Scientist: The target is a DUF6985 domain-containing protein from an unclassified Pseudophaeobacter: MEFFFDRYFWQAQLQSEDWAAFTGGTAILLTFAPEGRDESPLRADERALADWVERNLAQQKPHVLAAIYQAYPDLRQQFFVDFDIEENIQDLPSLETMQDLVQVIDLIGVNVHQISNDGIPYVGYEFSCAWDEEHGLGVLMHRDRIVELGAADVAMTLWMVEEDLDADGS

The starting nanobody, numbered sequentially along its chain, is: QVQLVESGGGLVQPGGSLRLSCVASGFTFRFSVTNWFRQAPGKEREFVAGVYRFSGRTYYADSVKGRFTVSRDDAKNTVYLQMNSLKPEDTGVYYCKRSVVGHYYDLWGQGTQVTVSS

Colleague: All structures and outcomes here are computed predictions, and none is measured.

Scientist: What happens with histidine in place of Phe54 and arginine in place of Ser55, in the nanobody's CDR2?

Colleague: The starting design has no reliable placement, so neither old residue has known partners. The predicted effect is negative. The variant also lacks a dependable pose, leaving no contacts to explain why.

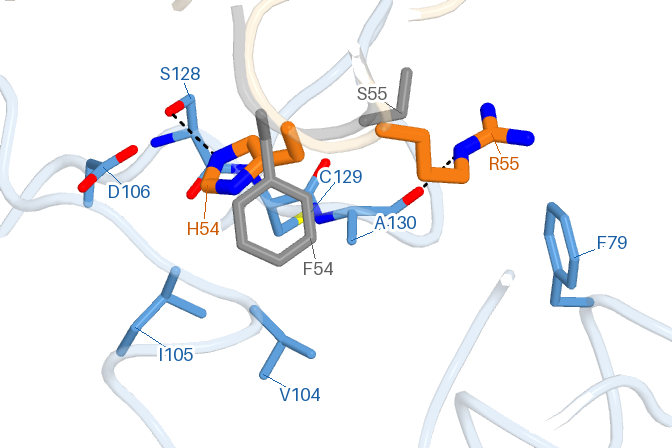
His54 and Arg55 (orange) appear with the old side chains (gray) overlaid on the new pose, near target residues (blue) including Phe79 and Ala130. These views use one predicted model apiece and draw its polar contacts as dashes; the text counts only contacts that most of the models share.

Scientist: And threonine in place of Arg30 in CDR1, with valine in place of Arg53 in CDR2?

Colleague: Their contacts are likewise unknown, and the pair is computed to be unfavorable. It removes positive charge against an acidic target, but without a trustworthy pose that explanation is speculative.

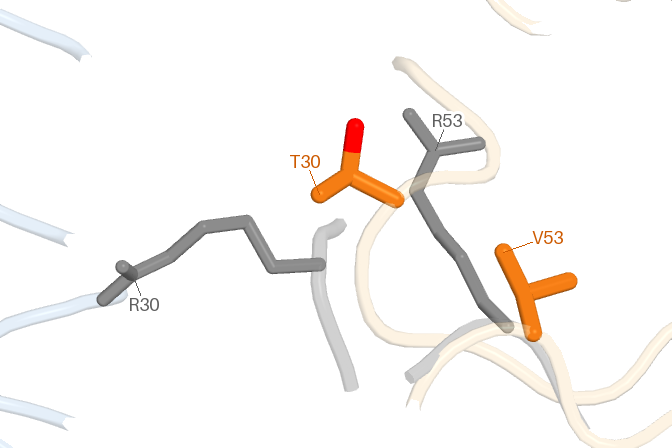
Thr30 and Val53 are shown with the old binder overlaid on the new pose and no target residue close enough to draw.

Scientist: What about asparagine in place of Tyr52 in CDR2?

Colleague: Tyr52 has no established partners either. The predicted effect is negative and the placement stays uncertain, so the starting design remains the running best.

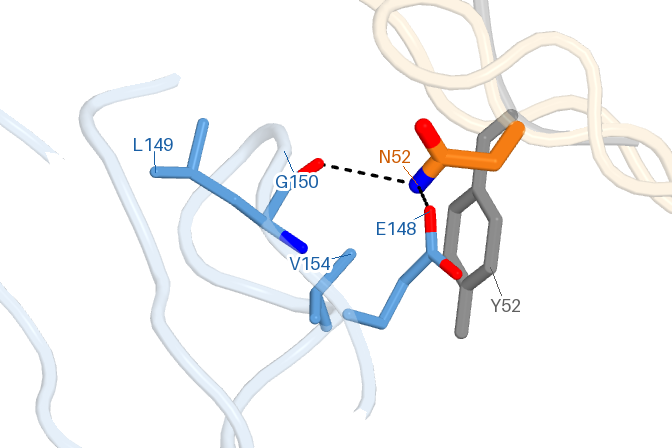
Asn52 appears near target Glu148, Leu149, Gly150 and Val154, with the old binder overlaid on the new pose.

Scientist: Suppose we put histidine in place of Ser55 and phenylalanine in place of Arg57, plus, in CDR3, glycine in place of Val101 and phenylalanine in place of Tyr104?

Colleague: From that same uncertain start, the combination is computed to be strongly favorable and becomes the running best. A credible pose emerges. His55 rests against target Phe79 and hydrogen-bonds to the backbone of target Ala130. Phe57 meets target Phe83 and Ile85, Phe104 meets target Thr31 and Met156, and Gly101 skims the target's Glu133–Gly136 loop. Rings covering nonpolar patches and glycine making room could all help, but their contributions cannot be separated.

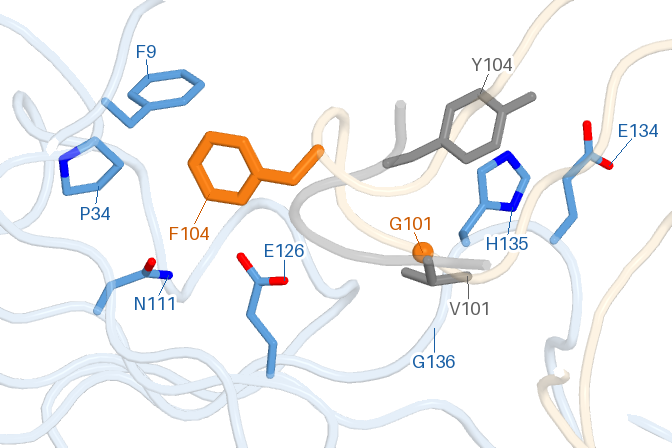
Gly101 and Phe104 are shown with target Phe9, Pro34, Asn111, Glu126 and Glu134–Gly136.

Scientist: How about valine in place of Gly101, and phenylalanine in place of Tyr105, which lies against target Leu29 and Ile108?

Colleague: The predicted effect is strongly negative, and the pose becomes unreliable. Valine may crowd the loop that glycine only skims, though this pair alone cannot establish that.

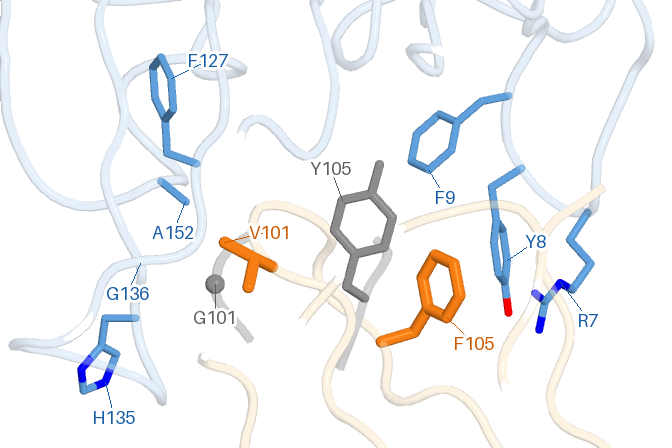
Val101 and Phe105 are shown with target residues including Phe9, Phe127, His135 and Gly136.

Scientist: What of threonine in place of Asn35, tyrosine in place of Phe57, serine in place of Gly101 and histidine in place of Phe104?

Colleague: Asn35, in CDR1, has no consistent target partner, while the others sit as just described. The set is computed to be unfavorable. Thr35 stays out of contact, Tyr57 keeps target Phe83 but loses Ile85, and His104 trades target Thr31 for Phe9. Ser101 hydrogen-bonds to the backbone of target Phe127. More polar rings may suit these patches less well.

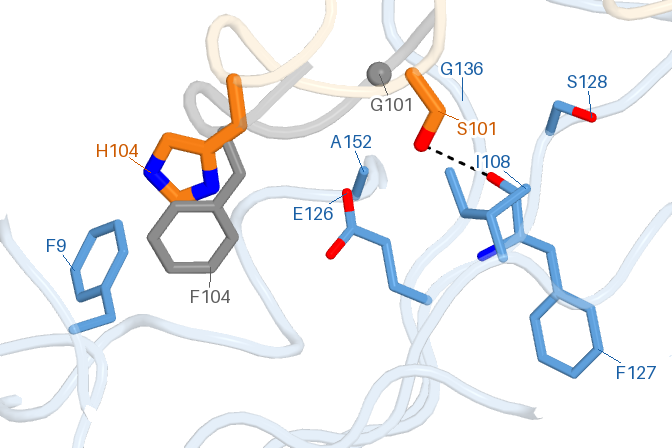
Ser101 and His104 are shown with target residues including Phe9, Glu126 and Phe127.

Scientist: And leucine in place of both Phe54 and Phe57?

Colleague: Phe54 covers target Ala130 and Glu133, and Phe57 covers target Phe83 and Ile85. The pair is computed to be very unfavorable, with no dependable pose. Leucine is still hydrophobic, so one or both sites probably need a ring's broad face.

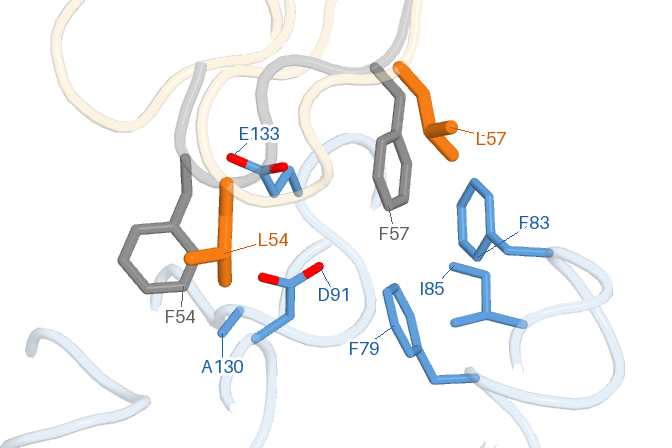
Leu54 and Leu57 are laid onto the earlier pose near target Phe79, Phe83, Ile85, Ala130 and Glu133.

Scientist: Consider serine in place of His55, which touches target Phe79 and Ala130, and glutamate in place of Ser99, a CDR3 residue grazing target Glu133.

Colleague: That has a large negative predicted effect. Ser55 keeps Phe79 and forms backbone hydrogen bonds with target Gln90 and Glu133, while the binder's Tyr52 gains a bond to target Glu134. However, the Ala130 bond disappears and Glu99 sits close to Glu134. That loss, the repulsion between like charges, or both may outweigh the gains.

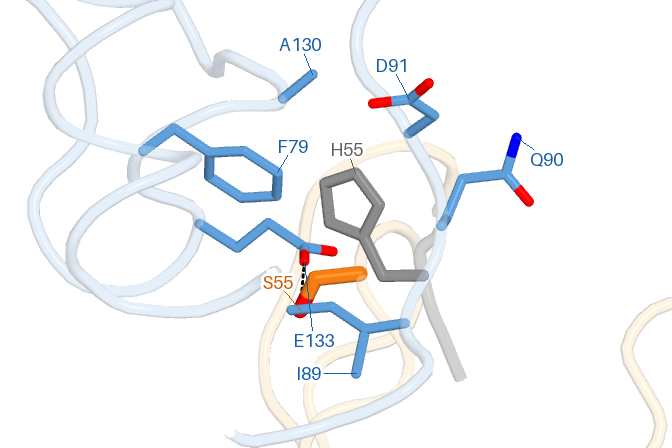
Ser55 is shown with target Phe79, Gln90, Asp91, Ala130 and Glu133.

Scientist: What does phenylalanine in place of Tyr105 do alone?

Colleague: Tyr105 contacts target Leu29 and Ile108. The predicted effect is positive, giving a new running best. Phe105 keeps both partners, and the binder's His103 gains contact with target Thr31. This greasy patch probably has little use for a hydroxyl. The result also points to Val101 as the problem in the earlier pairing.

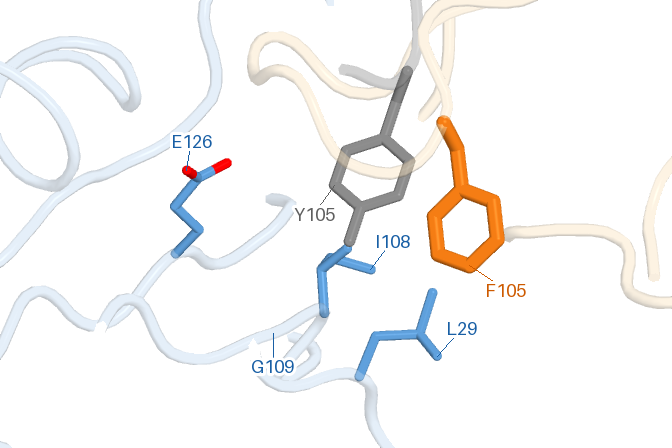
Phe105 is shown with target Leu29, Ile108, Gly109 and Glu126.

Scientist: And tryptophan in place of Phe31 in CDR1, with isoleucine in place of Gly102 in CDR3?

Colleague: Phe31 nestles among target Val104–Asp106 and Ser128–Ala130, and Gly102 brushes target Glu126 and Ala152. The design is computed to be highly unfavorable and has no convincing placement. Both replacements add bulk, so either could overfill its site.

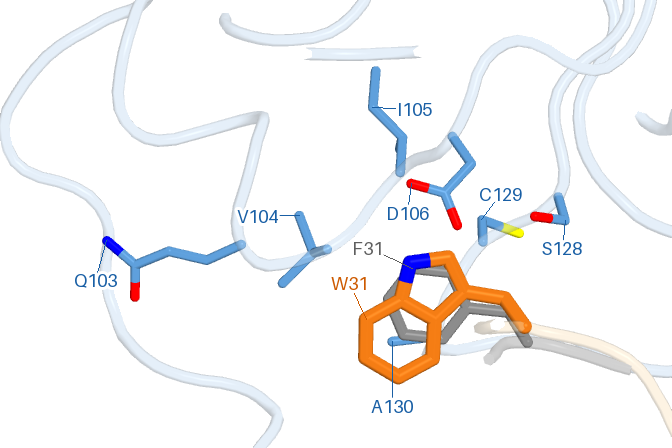
Trp31 is shown with target Gln103–Asp106 and Ser128–Ala130.

Scientist: How does arginine in place of Phe104 fare?

Colleague: In the running best, that ring spans target Leu29, Thr31, Ile108–Asn111 and Glu126. The predicted effect is sharply negative, and confidence in the pose collapses. Despite the nearby glutamate, a flexible charged chain probably cannot replace a ring on this largely uncharged sheet.

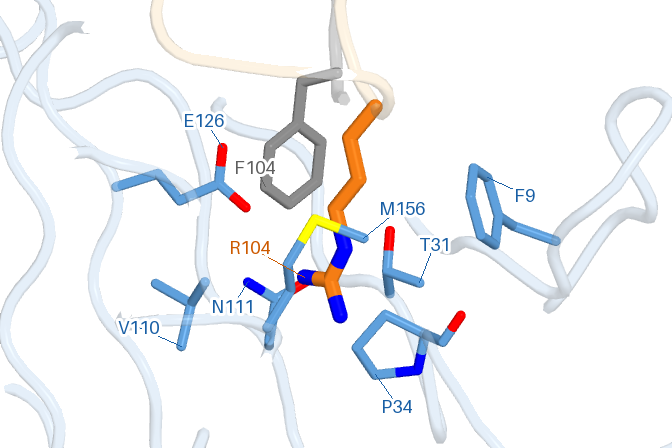
Arg104 is laid onto the earlier pose near target Phe9, Thr31, Val110, Asn111 and Glu126.

Scientist: What about tyrosine in place of Phe31 and phenylalanine in place of His55?

Colleague: Phe31 occupies the site just described. His55 now touches target Phe79 and Asp91, with hydrogen bonds to Ala130 and Glu133. Together the replacements are computed to be strongly unfavorable, leaving no reliable pose. Tyrosine's hydroxyl may not fit, and phenylalanine cannot make histidine's side-chain hydrogen bond. Either might be responsible.

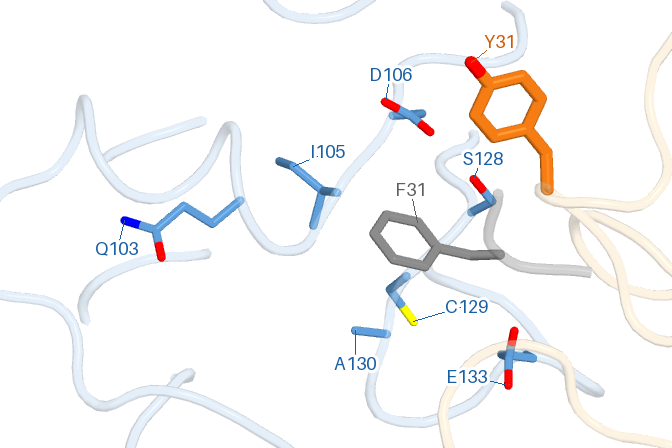
Tyr31 is laid onto the earlier pose near target Ile105, Asp106 and Ser128–Ala130.

Scientist: And arginine in place of Tyr52, which leans on target Phe83 and Glu133?

Colleague: The predicted effect is negative, by a wide margin. Arg52 touches both, but no salt bridge appears. Elsewhere, His55 loses its backbone bond to target Glu133, Val100 loses target Ser128, and target Phe9 contacts Phe104 instead of His103. The tyrosine may help hold the binder's loops in position.

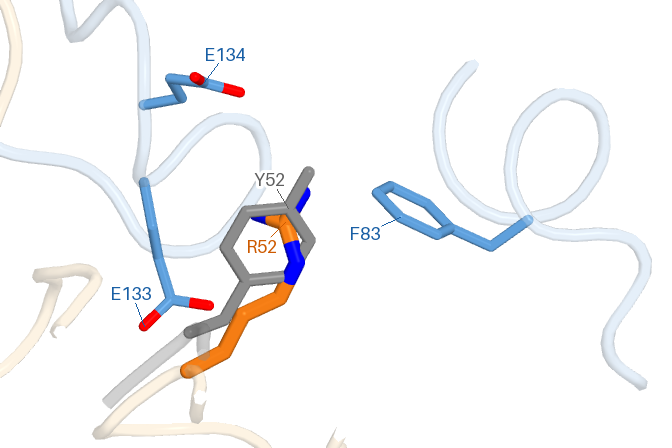
Arg52 is shown with target Phe83, Glu133 and Glu134.

Scientist: What comes of glycine in place of Ser32 in CDR1 and methionine in place of Val100 in CDR3?

Colleague: Ser32 bonds through its backbone to target Glu133, and Val100 touches target Ile108 and Ser128. The pair is computed to be favorable and becomes the running best. Those contacts survive, Met100 adds a backbone-to-backbone hydrogen bond with target Gly136, and Phe57 regains target Ile85. The loops may settle more closely, though neither replacement can be credited alone.

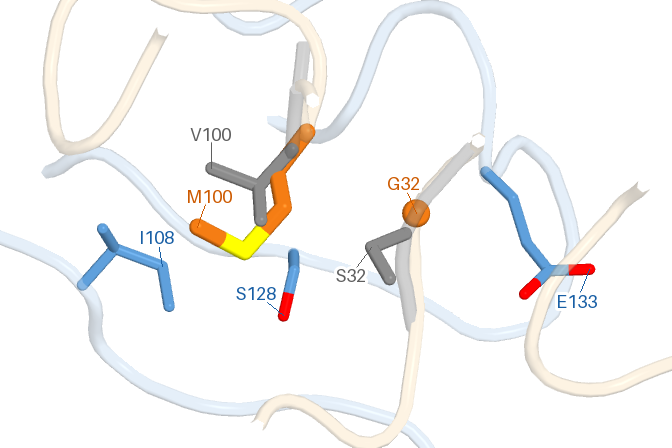
Met100 and Gly32 are shown with target Ile108, Ser128 and Glu133.

Scientist: And asparagine in place of Gly32, with alanine in place of Gly102?

Colleague: Gly32 holds that Glu133 bond, while Gly102 lightly contacts target Glu126 and Ala152. The predicted effect is strongly negative. Asn32 keeps the bond, and Ala102 gains a backbone bond to Glu126 and presses against target Ala152, Asp153 and Met156. Yet Met100 loses its Gly136 bond, His103 loses target Thr31, and Phe104 loses target Leu29. Even a methyl group may displace CDR3, although Asn32 could contribute.

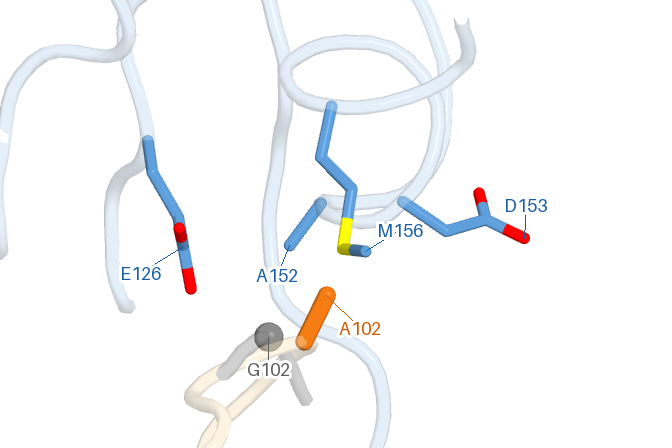
Ala102 is shown with target Glu126, Ala152, Asp153 and Met156.

Scientist: How about methionine in place of Phe31 and asparagine in place of Tyr52?

Colleague: Phe31 sits between the target's Ile105 and Cys129 strands, and Tyr52 against target Phe83 and Glu133. This is computed to be unfavorable. Met31 loses target Asp106, which the binder's Arg30 now leans on. Asn52 hydrogen-bonds to Glu133 but loses Phe83. The new polar bond probably cannot make up for the missing aromatic surface.

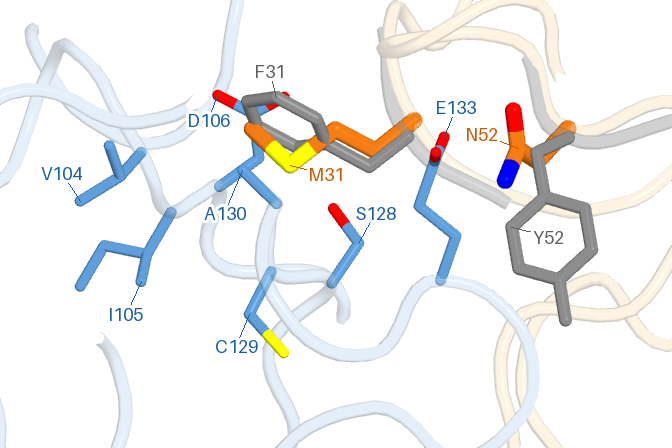
Met31 and Asn52 are shown with target Val104–Asp106, Ser128–Ala130 and Glu133.

Scientist: Which design is best overall?

Colleague: The one carrying Gly32, His55, Phe57, Met100, Gly101, Phe104 and Phe105. Its modelled interface is confident, and the predicted effect relative to the start is strongly positive: QVQLVESGGGLVQPGGSLRLSCVASGFTFRFGVTNWFRQAPGKEREFVAGVYRFHGFTYYADSVKGRFTVSRDDAKNTVYLQMNSLKPEDTGVYYCKRSMGGHFFDLWGQGTQVTVSS

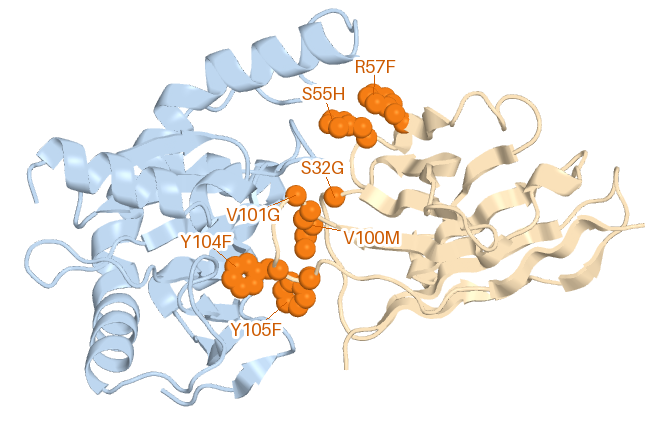
The whole complex shows the target in pale blue, the binder in pale orange and side chains changed from the start as orange spheres.

Scientist: So what does this target want from a binder?

Colleague: The predictions favor aromatic rings on its nonpolar patches: binder Phe31 by target Ile105 and Cys129, Tyr52 and Phe57 on target Phe83, Phe54 on target Ala130, and Phe104 and Phe105 by target Leu29 and Ile108, which Met100 also touches.

Polar contacts complete the modelled interface. Binder Arg30 forms a salt bridge with target Asp106, His55 bonds to target Ala130, and His103 to target Asn111 and Glu126. The backbones of binder residues 32 and 53–55 bond to target Glu133.

The predictions also favor glycine at binder positions 32, 101 and 102, and disfavor arginine at 52 or 104, extra bulk at 31 and an acidic residue near target Glu134. Apart from the arginines, those preferences come from combined replacements and are less certain.